Designing a minibinder for a DUF433 domain-containing protein

Target, a DUF433 domain-containing protein (possibly a single domain of it): MPTTVAKYRYITKDTMIHGGEPVIIGTRFPVRSVVFYTVKEGMLPEELVKEFPQLTLAAIYEALSYYYDHRDEIDSLLAVGKFTVL

Starting binder, 92 residues: SVLEELAESFRPLMKRAREILANPKEGSRGEIYDLLFSWVTELLAKVRDKLGGESESFLRLNDAADFAMAHPLIPGVLDNLEEAFEEYMKSQ

In silico complex, binder last:
Amino acid sequence: MPTTVAKYRYITKDTMIHGGEPVIIGTRFPVRSVVFYTVKEGMLPEELVKEFPQLTLAAIYEALSYYYDHRDEIDSLLAVGKFTVL
Amino acid sequence: SVLEELAESFRPLMKRAREILANPKEGSRGEIYDLLFSWVTELLAKVRDKLGGESESFLRLNDAADFAMAHPLIPGVLDNLEEAFEEYMKSQ
């Protein structure tokens, strides 16, 4: 069952999606992928929306807000190596 | 069956995804995302209902599908989804 993260409008956790890591509501797009594309790859949020039109700037900026409040969680998800070895 | 229908629709979807991947442009990631979304959602719901969300088969498919949805241009990600689906179908 999906569970909305208490103080976030656009972030939810659903064990059916990426093992329950935080994702943007209504999508399978995880917060760590927002961080990967913007923070790691240098894509602007506006460019990310053009690439994935089902995302909104509001959801992307909230995902970044989530990241900066939960750095250990998201950095650990990025560090499992799936983004560099696939 | 529903699984047979999903298997029949998978081949055209993967063919189209690989065509996009062969000449990617701005928006190609989102195009592949839209292409796969309904199929992935239906498949994972069915597999979870049948085997449970903690089964090895579900976890394998879920991981492969979620990577394909968010990162289709990373090399091998679409192949990994195809392999995961074929492994599941052989086990059925």

The site took in the target's loop residues Met16, His18, Arg28, Phe52 and Gln54, helical residues Ser33, Phe36, Tyr37 and Glu51, and Lys82, Phe83 and Leu86 near its C-terminus. The binder faced it mainly with helices 2 and 3 and the following loop. All structures and outcomes here were computed, and none was measured. Each trial began from the best design so far, the parent sequence.

Trial 1 put aspartate in place of Gly30, lysine in place of Arg48 and methionine in place of Phe58; predicted affinity was severely compromised. The variant had no reliable pose. In helix 2, Gly30 had made a backbone hydrogen bond with target Glu51, which an aspartate might crowd or repel.

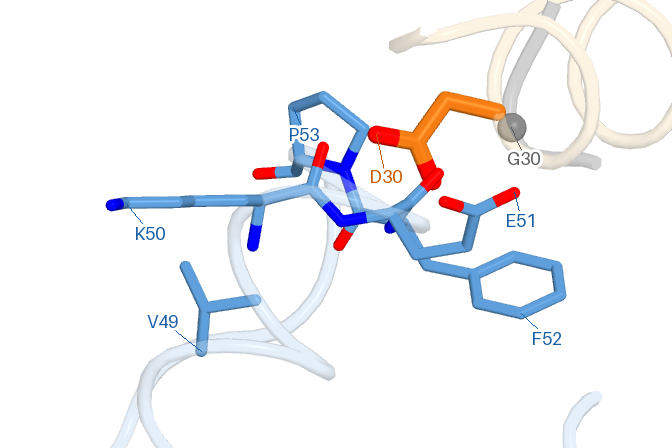
Aspartate (new, orange) in place of Gly30 (old, gray), overlaid on the parent pose near target Glu51 and Phe52 (blue). These views use one predicted model apiece and draw its polar contacts as dashes; the description keeps to bonds found in a majority of the models.

Trial 2's variant, with lysine in place of Leu44, leucine in place of Arg48 and methionine in place of Phe67, was predicted to engage the target far less strongly. Arg48 had rested against target Met16, and Phe67 against target Lys82 and Phe83. The new arrangement was uncertain, and no single change could be blamed.

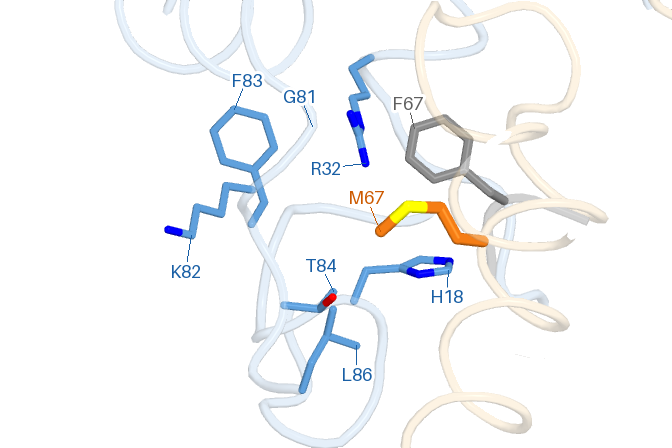
Methionine in place of Phe67, near target Lys82 and Phe83.

Trial 3 tried alanine in place of Leu81; modelled binding dropped. Neither residue at this helix 4 position held a steady target contact, and binder Tyr33 even gained packing against target Phe29. The contacts did not explain the loss, though alanine may have loosened the binder's core.

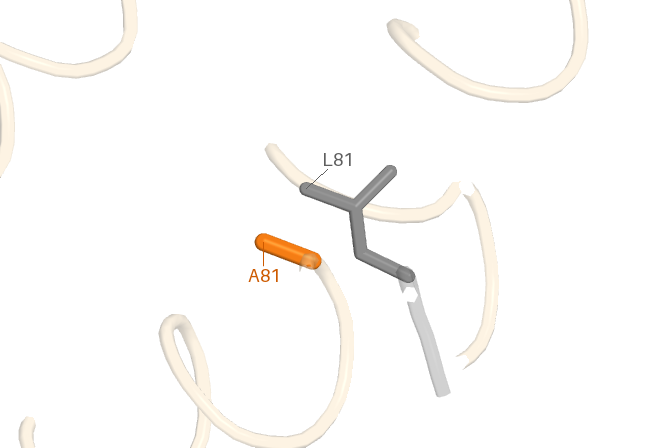
Alanine in place of Leu81, with no target residue nearby.

In trial 4, tyrosine in place of Phe67 made for a worse predicted binder, with an uncertain pose. This added only a hydroxyl to the helix 3 ring lying against target Lys82 and Phe83, suggesting little tolerance there for extra length or polarity.

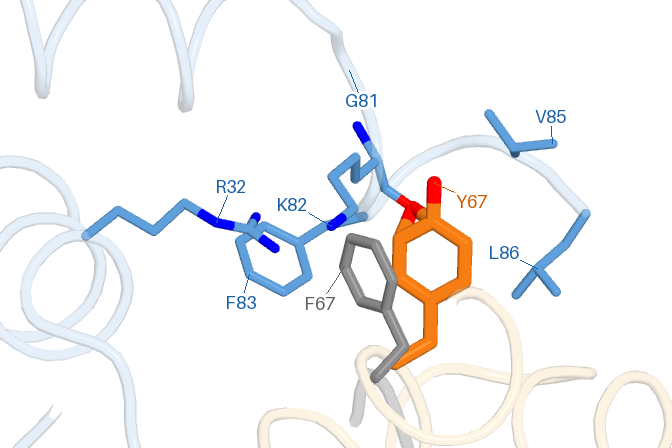
Tyrosine in place of Phe67, near target Lys82, Phe83 and Leu86.

Trial 5, with glutamate in place of Ser28 and prolines in place of Tyr33 and Asn62, was a large step backward in predicted binding. No dependable pose emerged. Tyr33 had hydrogen-bonded to the target's Arg28 backbone and lain against its Phe52 and Gln54. Proline lacks a backbone NH and may also have distorted helices 2 and 3.

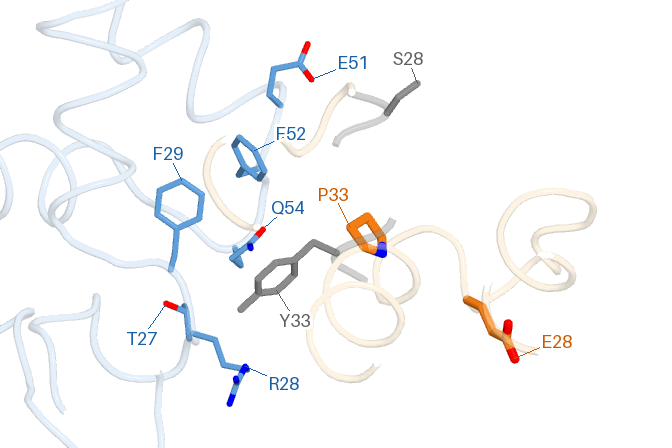
Proline in place of Tyr33 and glutamate in place of Ser28, near target Arg28, Glu51 and Phe52.

With histidine in place of Met69 in trial 6, computed affinity was badly compromised and the pose doubtful. This helix 3 methionine had only grazed target Arg28 and Phe52, so lost contacts hardly explained the drop. Perhaps a rigid polar ring fitted poorly where a flexible hydrophobic chain had been.

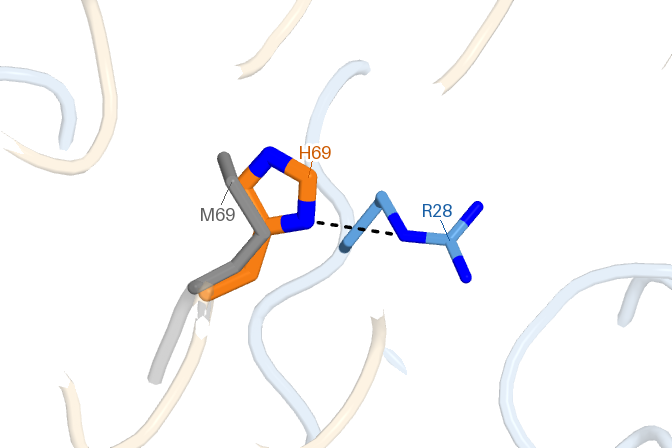
Histidine in place of Met69, beside target Arg28.

Trial 7's variant had phenylalanine in place of Leu44, glutamine in place of Asn62 and leucine in place of Asp66, and was modelled as binding far less strongly. Asp66, in helix 3, had formed a salt bridge with target Arg28 and a hydrogen bond to the target's His18 backbone. Leucine's side chain can make neither, a plausible contributor, although the new contacts were unresolved.

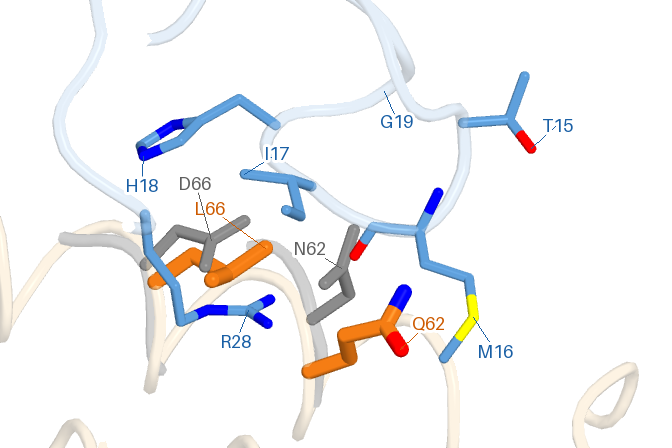
Leucine in place of Asp66 and glutamine in place of Asn62, overlaid on the parent pose near target His18 and Arg28.

Trial 8 tried glutamate in place of His71; predicted binding fell sharply, leaving no trustworthy pose. This loop histidine had nestled among target Ser33, Phe36, Tyr37 and Phe83, hydrogen-bonding to the serine and tyrosine. So aromatic a pocket probably suited a polar ring better than a carboxylate.

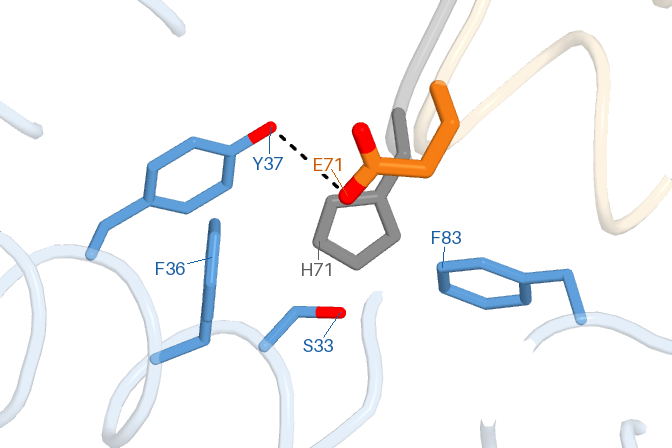
Glutamate in place of His71, near target Ser33, Phe36, Tyr37 and Phe83.

In trial 9, asparagine in place of Met69, methionine in place of Gly76 and tryptophan in place of Val77 made for a far worse predicted binder. Val77 had packed against target Leu86, which Gly76 brushed. Added bulk there or polarity at position 69 could have hurt, but the complex was too uncertain to tell.

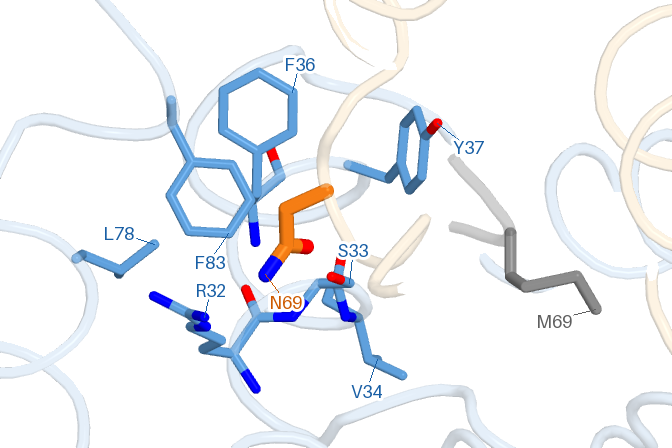
Asparagine in place of Met69, overlaid on the parent pose with target Ser33, Phe36 and Tyr37.

Trial 10, lysine in place of Arg29, was a step backward in computed binding, with no clear pose. From helix 2, the arginine had lain across target Tyr37, Glu51 and Phe52, hydrogen-bonding to the tyrosine and pairing with the glutamate's charge. Keeping a positive charge was apparently not enough.

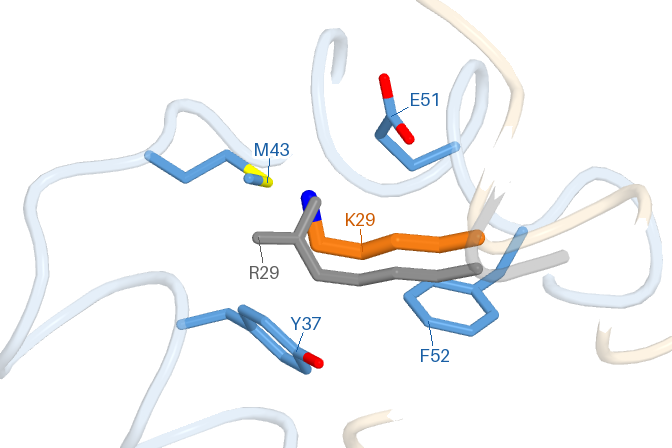
Lysine in place of Arg29, near target Tyr37, Glu51 and Phe52.

Trial 11 put leucine in place of Tyr33, valine in place of Phe58 and tryptophan in place of Pro75; expected affinity was greatly compromised and the placement unclear. Phe58 and Pro75 had only skimmed target Met16 and Leu86, respectively, so losing the Tyr33 ring and hydroxyl was a reasonable but unproven suspect.

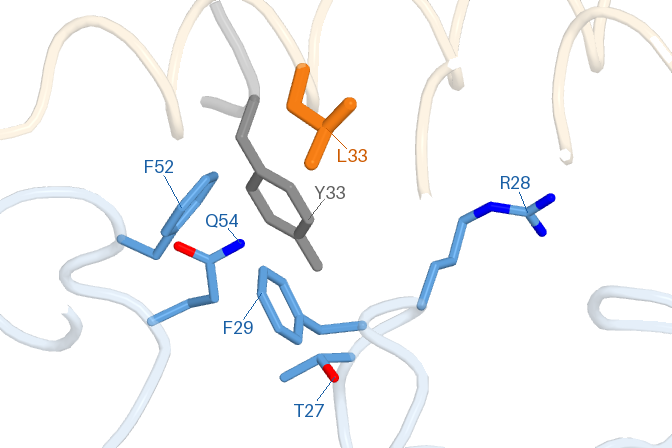
Leucine in place of Tyr33, near target Arg28, Phe52 and Gln54.

Trial 12's variant, with serine in place of Asn62, was predicted to engage the target far more strongly and became the parent sequence. The helix 3 asparagine had hydrogen-bonded to target Arg28 and the target's Met16 backbone. Serine made no steady contact, but binder Met69 now packed against target Arg28. The smaller residue may have let that arginine settle more favorably.

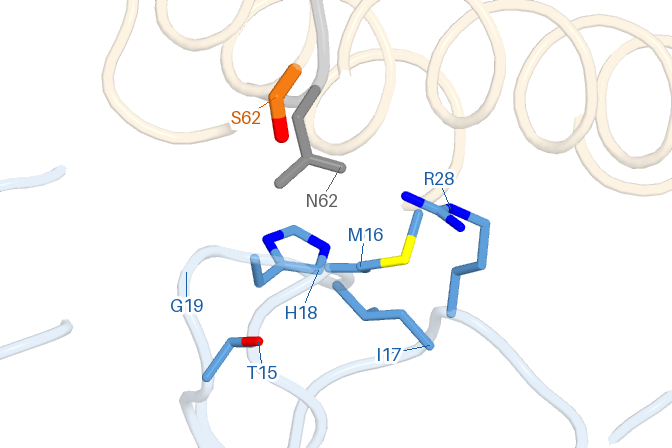
Serine in place of Asn62, near target Met16, His18 and Arg28.

Trial 13 tried glutamate in place of Asp34; modelled binding held about steady, and the change was not kept. Both acids hydrogen-bonded to and leaned on target Gln54 from helix 2, so either length seemed to serve. Binder Phe58 gained packing against target Met16 without evident benefit.

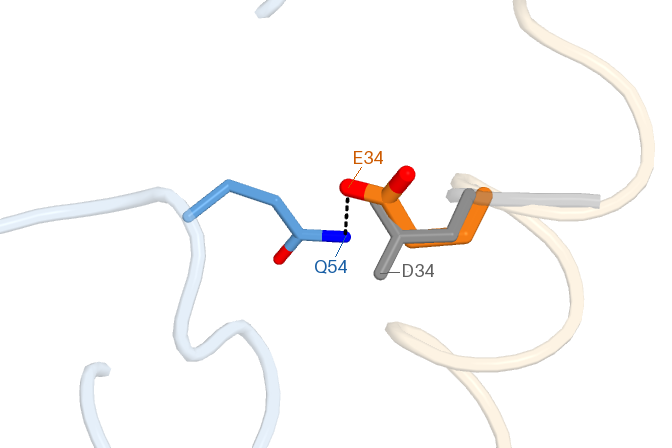
Glutamate in place of Asp34, beside target Gln54.

In trial 14, lysines in place of Arg29 and Phe58, with leucine in place of Tyr33, made for a much worse predicted binder that could not be placed reliably. Arg29 and Tyr33 had both pressed on target Phe52, and altering them together may have undermined that patch.

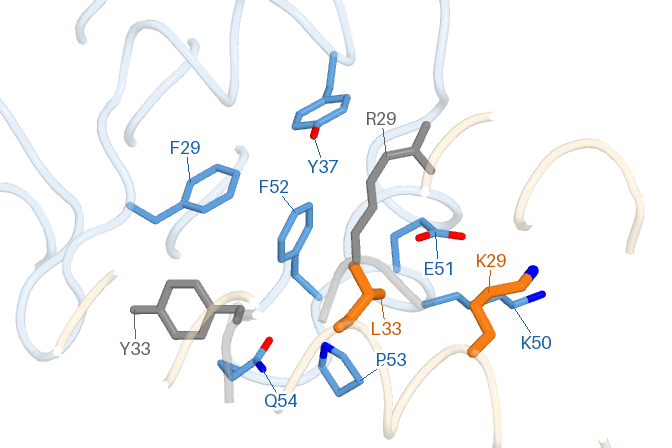
Lysine in place of Arg29 and leucine in place of Tyr33, overlaid on the parent pose near target Glu51 and Phe52.

Trial 15, with proline in place of Arg29, methionine in place of Leu44 and asparagine in place of Asp66, was a major setback in predicted binding. The salt bridges to target Glu51 and Arg28 vanished, as did binder His71's hydrogen bond to target Tyr37. Asn66 now met target Phe83 and Met44 grazed target Leu86, suggesting the whole binder had shifted.

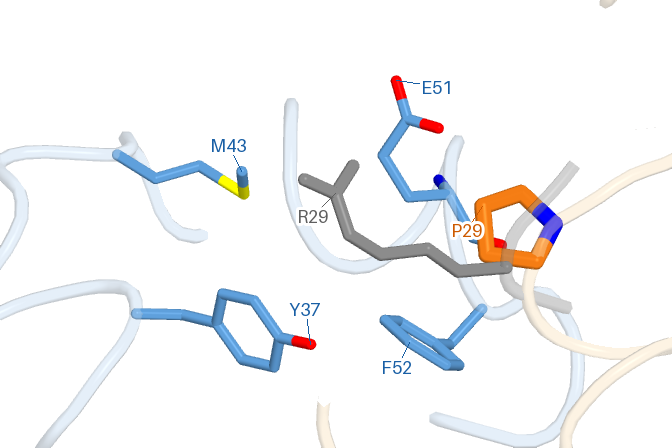
Proline in place of Arg29, near target Glu51 and Phe52.

Trial 16 put tyrosine in place of Phe37, threonine in place of Val40 and alanine in place of Glu56; predicted affinity improved, and all three were carried forward. Positions 37 and 40, in helix 2, still packed against target Arg28, whose charge might favor more polar neighbors. Position 37 lost its packing against target Thr27, position 56 still had no steady contact, and binder Phe58 settled against target Met16. No one change could be credited.

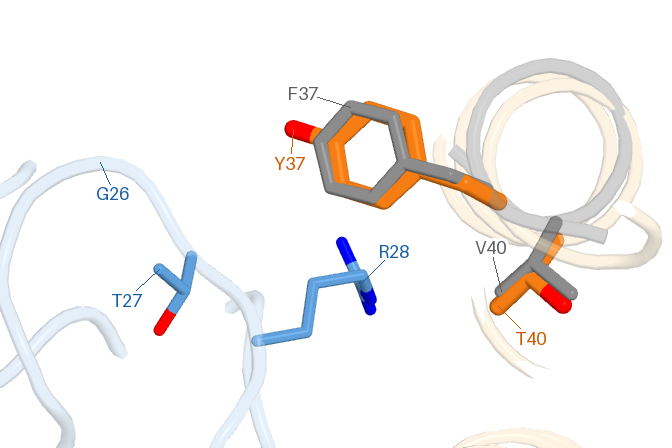
Tyrosine in place of Phe37 and threonine in place of Val40, near target Gly26, Thr27 and Arg28.

Trial 17's variant, with glutamate in place of Ile74, was predicted to bind about as strongly as the parent sequence and was not kept. The loop isoleucine had rested on target Phe83, whereas glutamate just brushed target Phe36. New hydrogen bonds from binder Tyr33 and Tyr37 to the target backbone at Thr27 and Gly26 may have offset others lost at target Arg28 and Glu51.

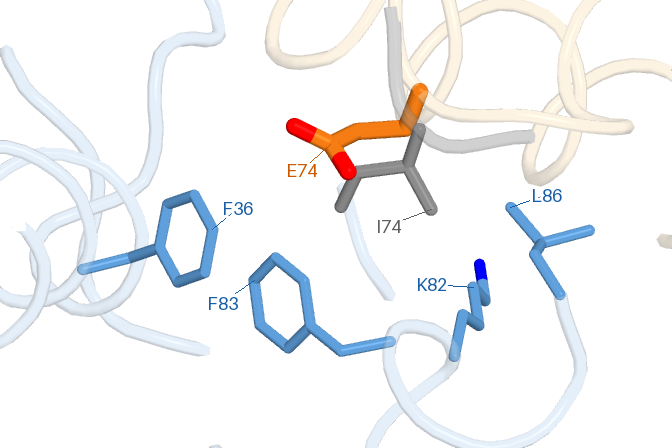
Glutamate in place of Ile74, near target Phe36 and Phe83.

Trial 18 tried phenylalanine in place of Arg29; computed binding dropped steeply. The ring still lay against target Glu51 and Phe52, but lost the packing with target Tyr37 and both the salt bridge and backbone hydrogen bond to Glu51. Nonpolar bulk probably made a poor neighbor for that carboxylate.

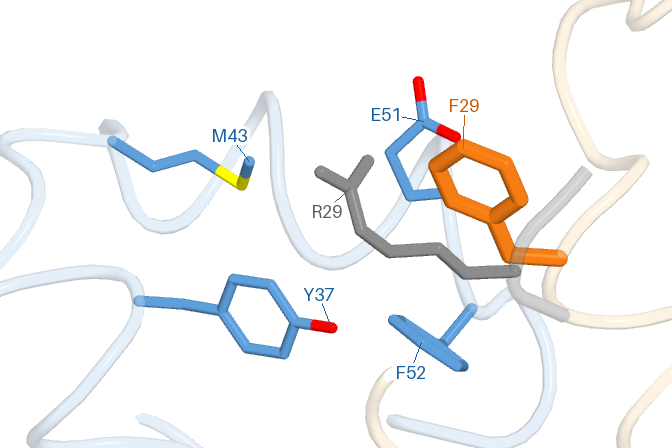
Phenylalanine in place of Arg29, near target Tyr37, Glu51 and Phe52.

In trial 19, asparagine in place of Gly27, glycine in place of Arg29 and valine in place of Ala70 made for essentially unchanged predicted binding, and were not kept. Gly29 lost the salt bridge but retained the backbone hydrogen bond to target Glu51. Asn27 reached target Pro53, and Val70 covered target Pro30 as well as Phe29. That extra packing may have compensated, so arginine was not indispensable in this combination.

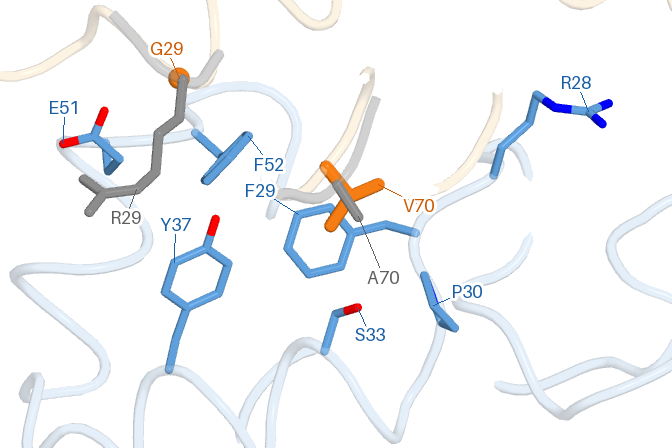
Valine in place of Ala70 and glycine in place of Arg29, near target Phe29, Pro30 and Glu51.

The best design came from trial 16, carried Tyr37, Thr40, Ala56 and Ser62, and was predicted to bind far better than the start, with a confidently modelled interface: SVLEELAESFRPLMKRAREILANPKEGSRGEIYDLLYSWTTELLAKVRDKLGGESASFLRLSDAADFAMAHPLIPGVLDNLEEAFEEYMKSQ

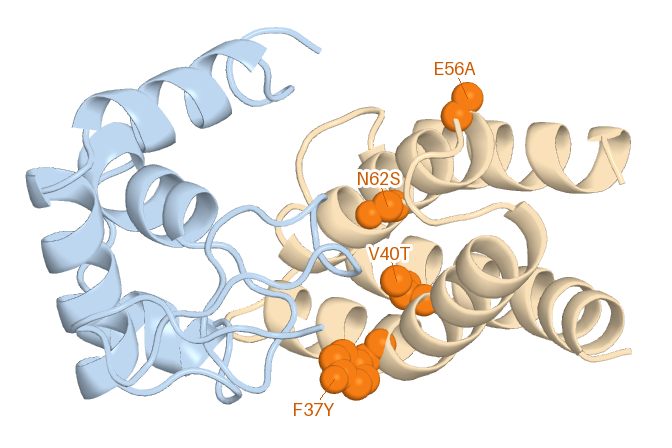
The final complex, with the target pale blue, the binder pale orange and side chains differing from the start as orange spheres.

Overall, the predictions favored surrounding target Arg28 with an acid at binder position 66, packing from Tyr37, Thr40 and Met69, and a small serine at 62. They favored histidine at 71 for the target's aromatic pocket, phenylalanine at 67 against target Lys82 and Phe83, and Arg29 with Tyr33 around target Glu51 and Phe52, though positions 33 and 66 were only changed in combinations. Binder positions 34 and 74 tolerated glutamate. The changes to avoid, by these predictions, were lysine or phenylalanine at 29, tyrosine at 67, histidine at 69, glutamate at 71, alanine at 81 and, probably, prolines in the interface helices.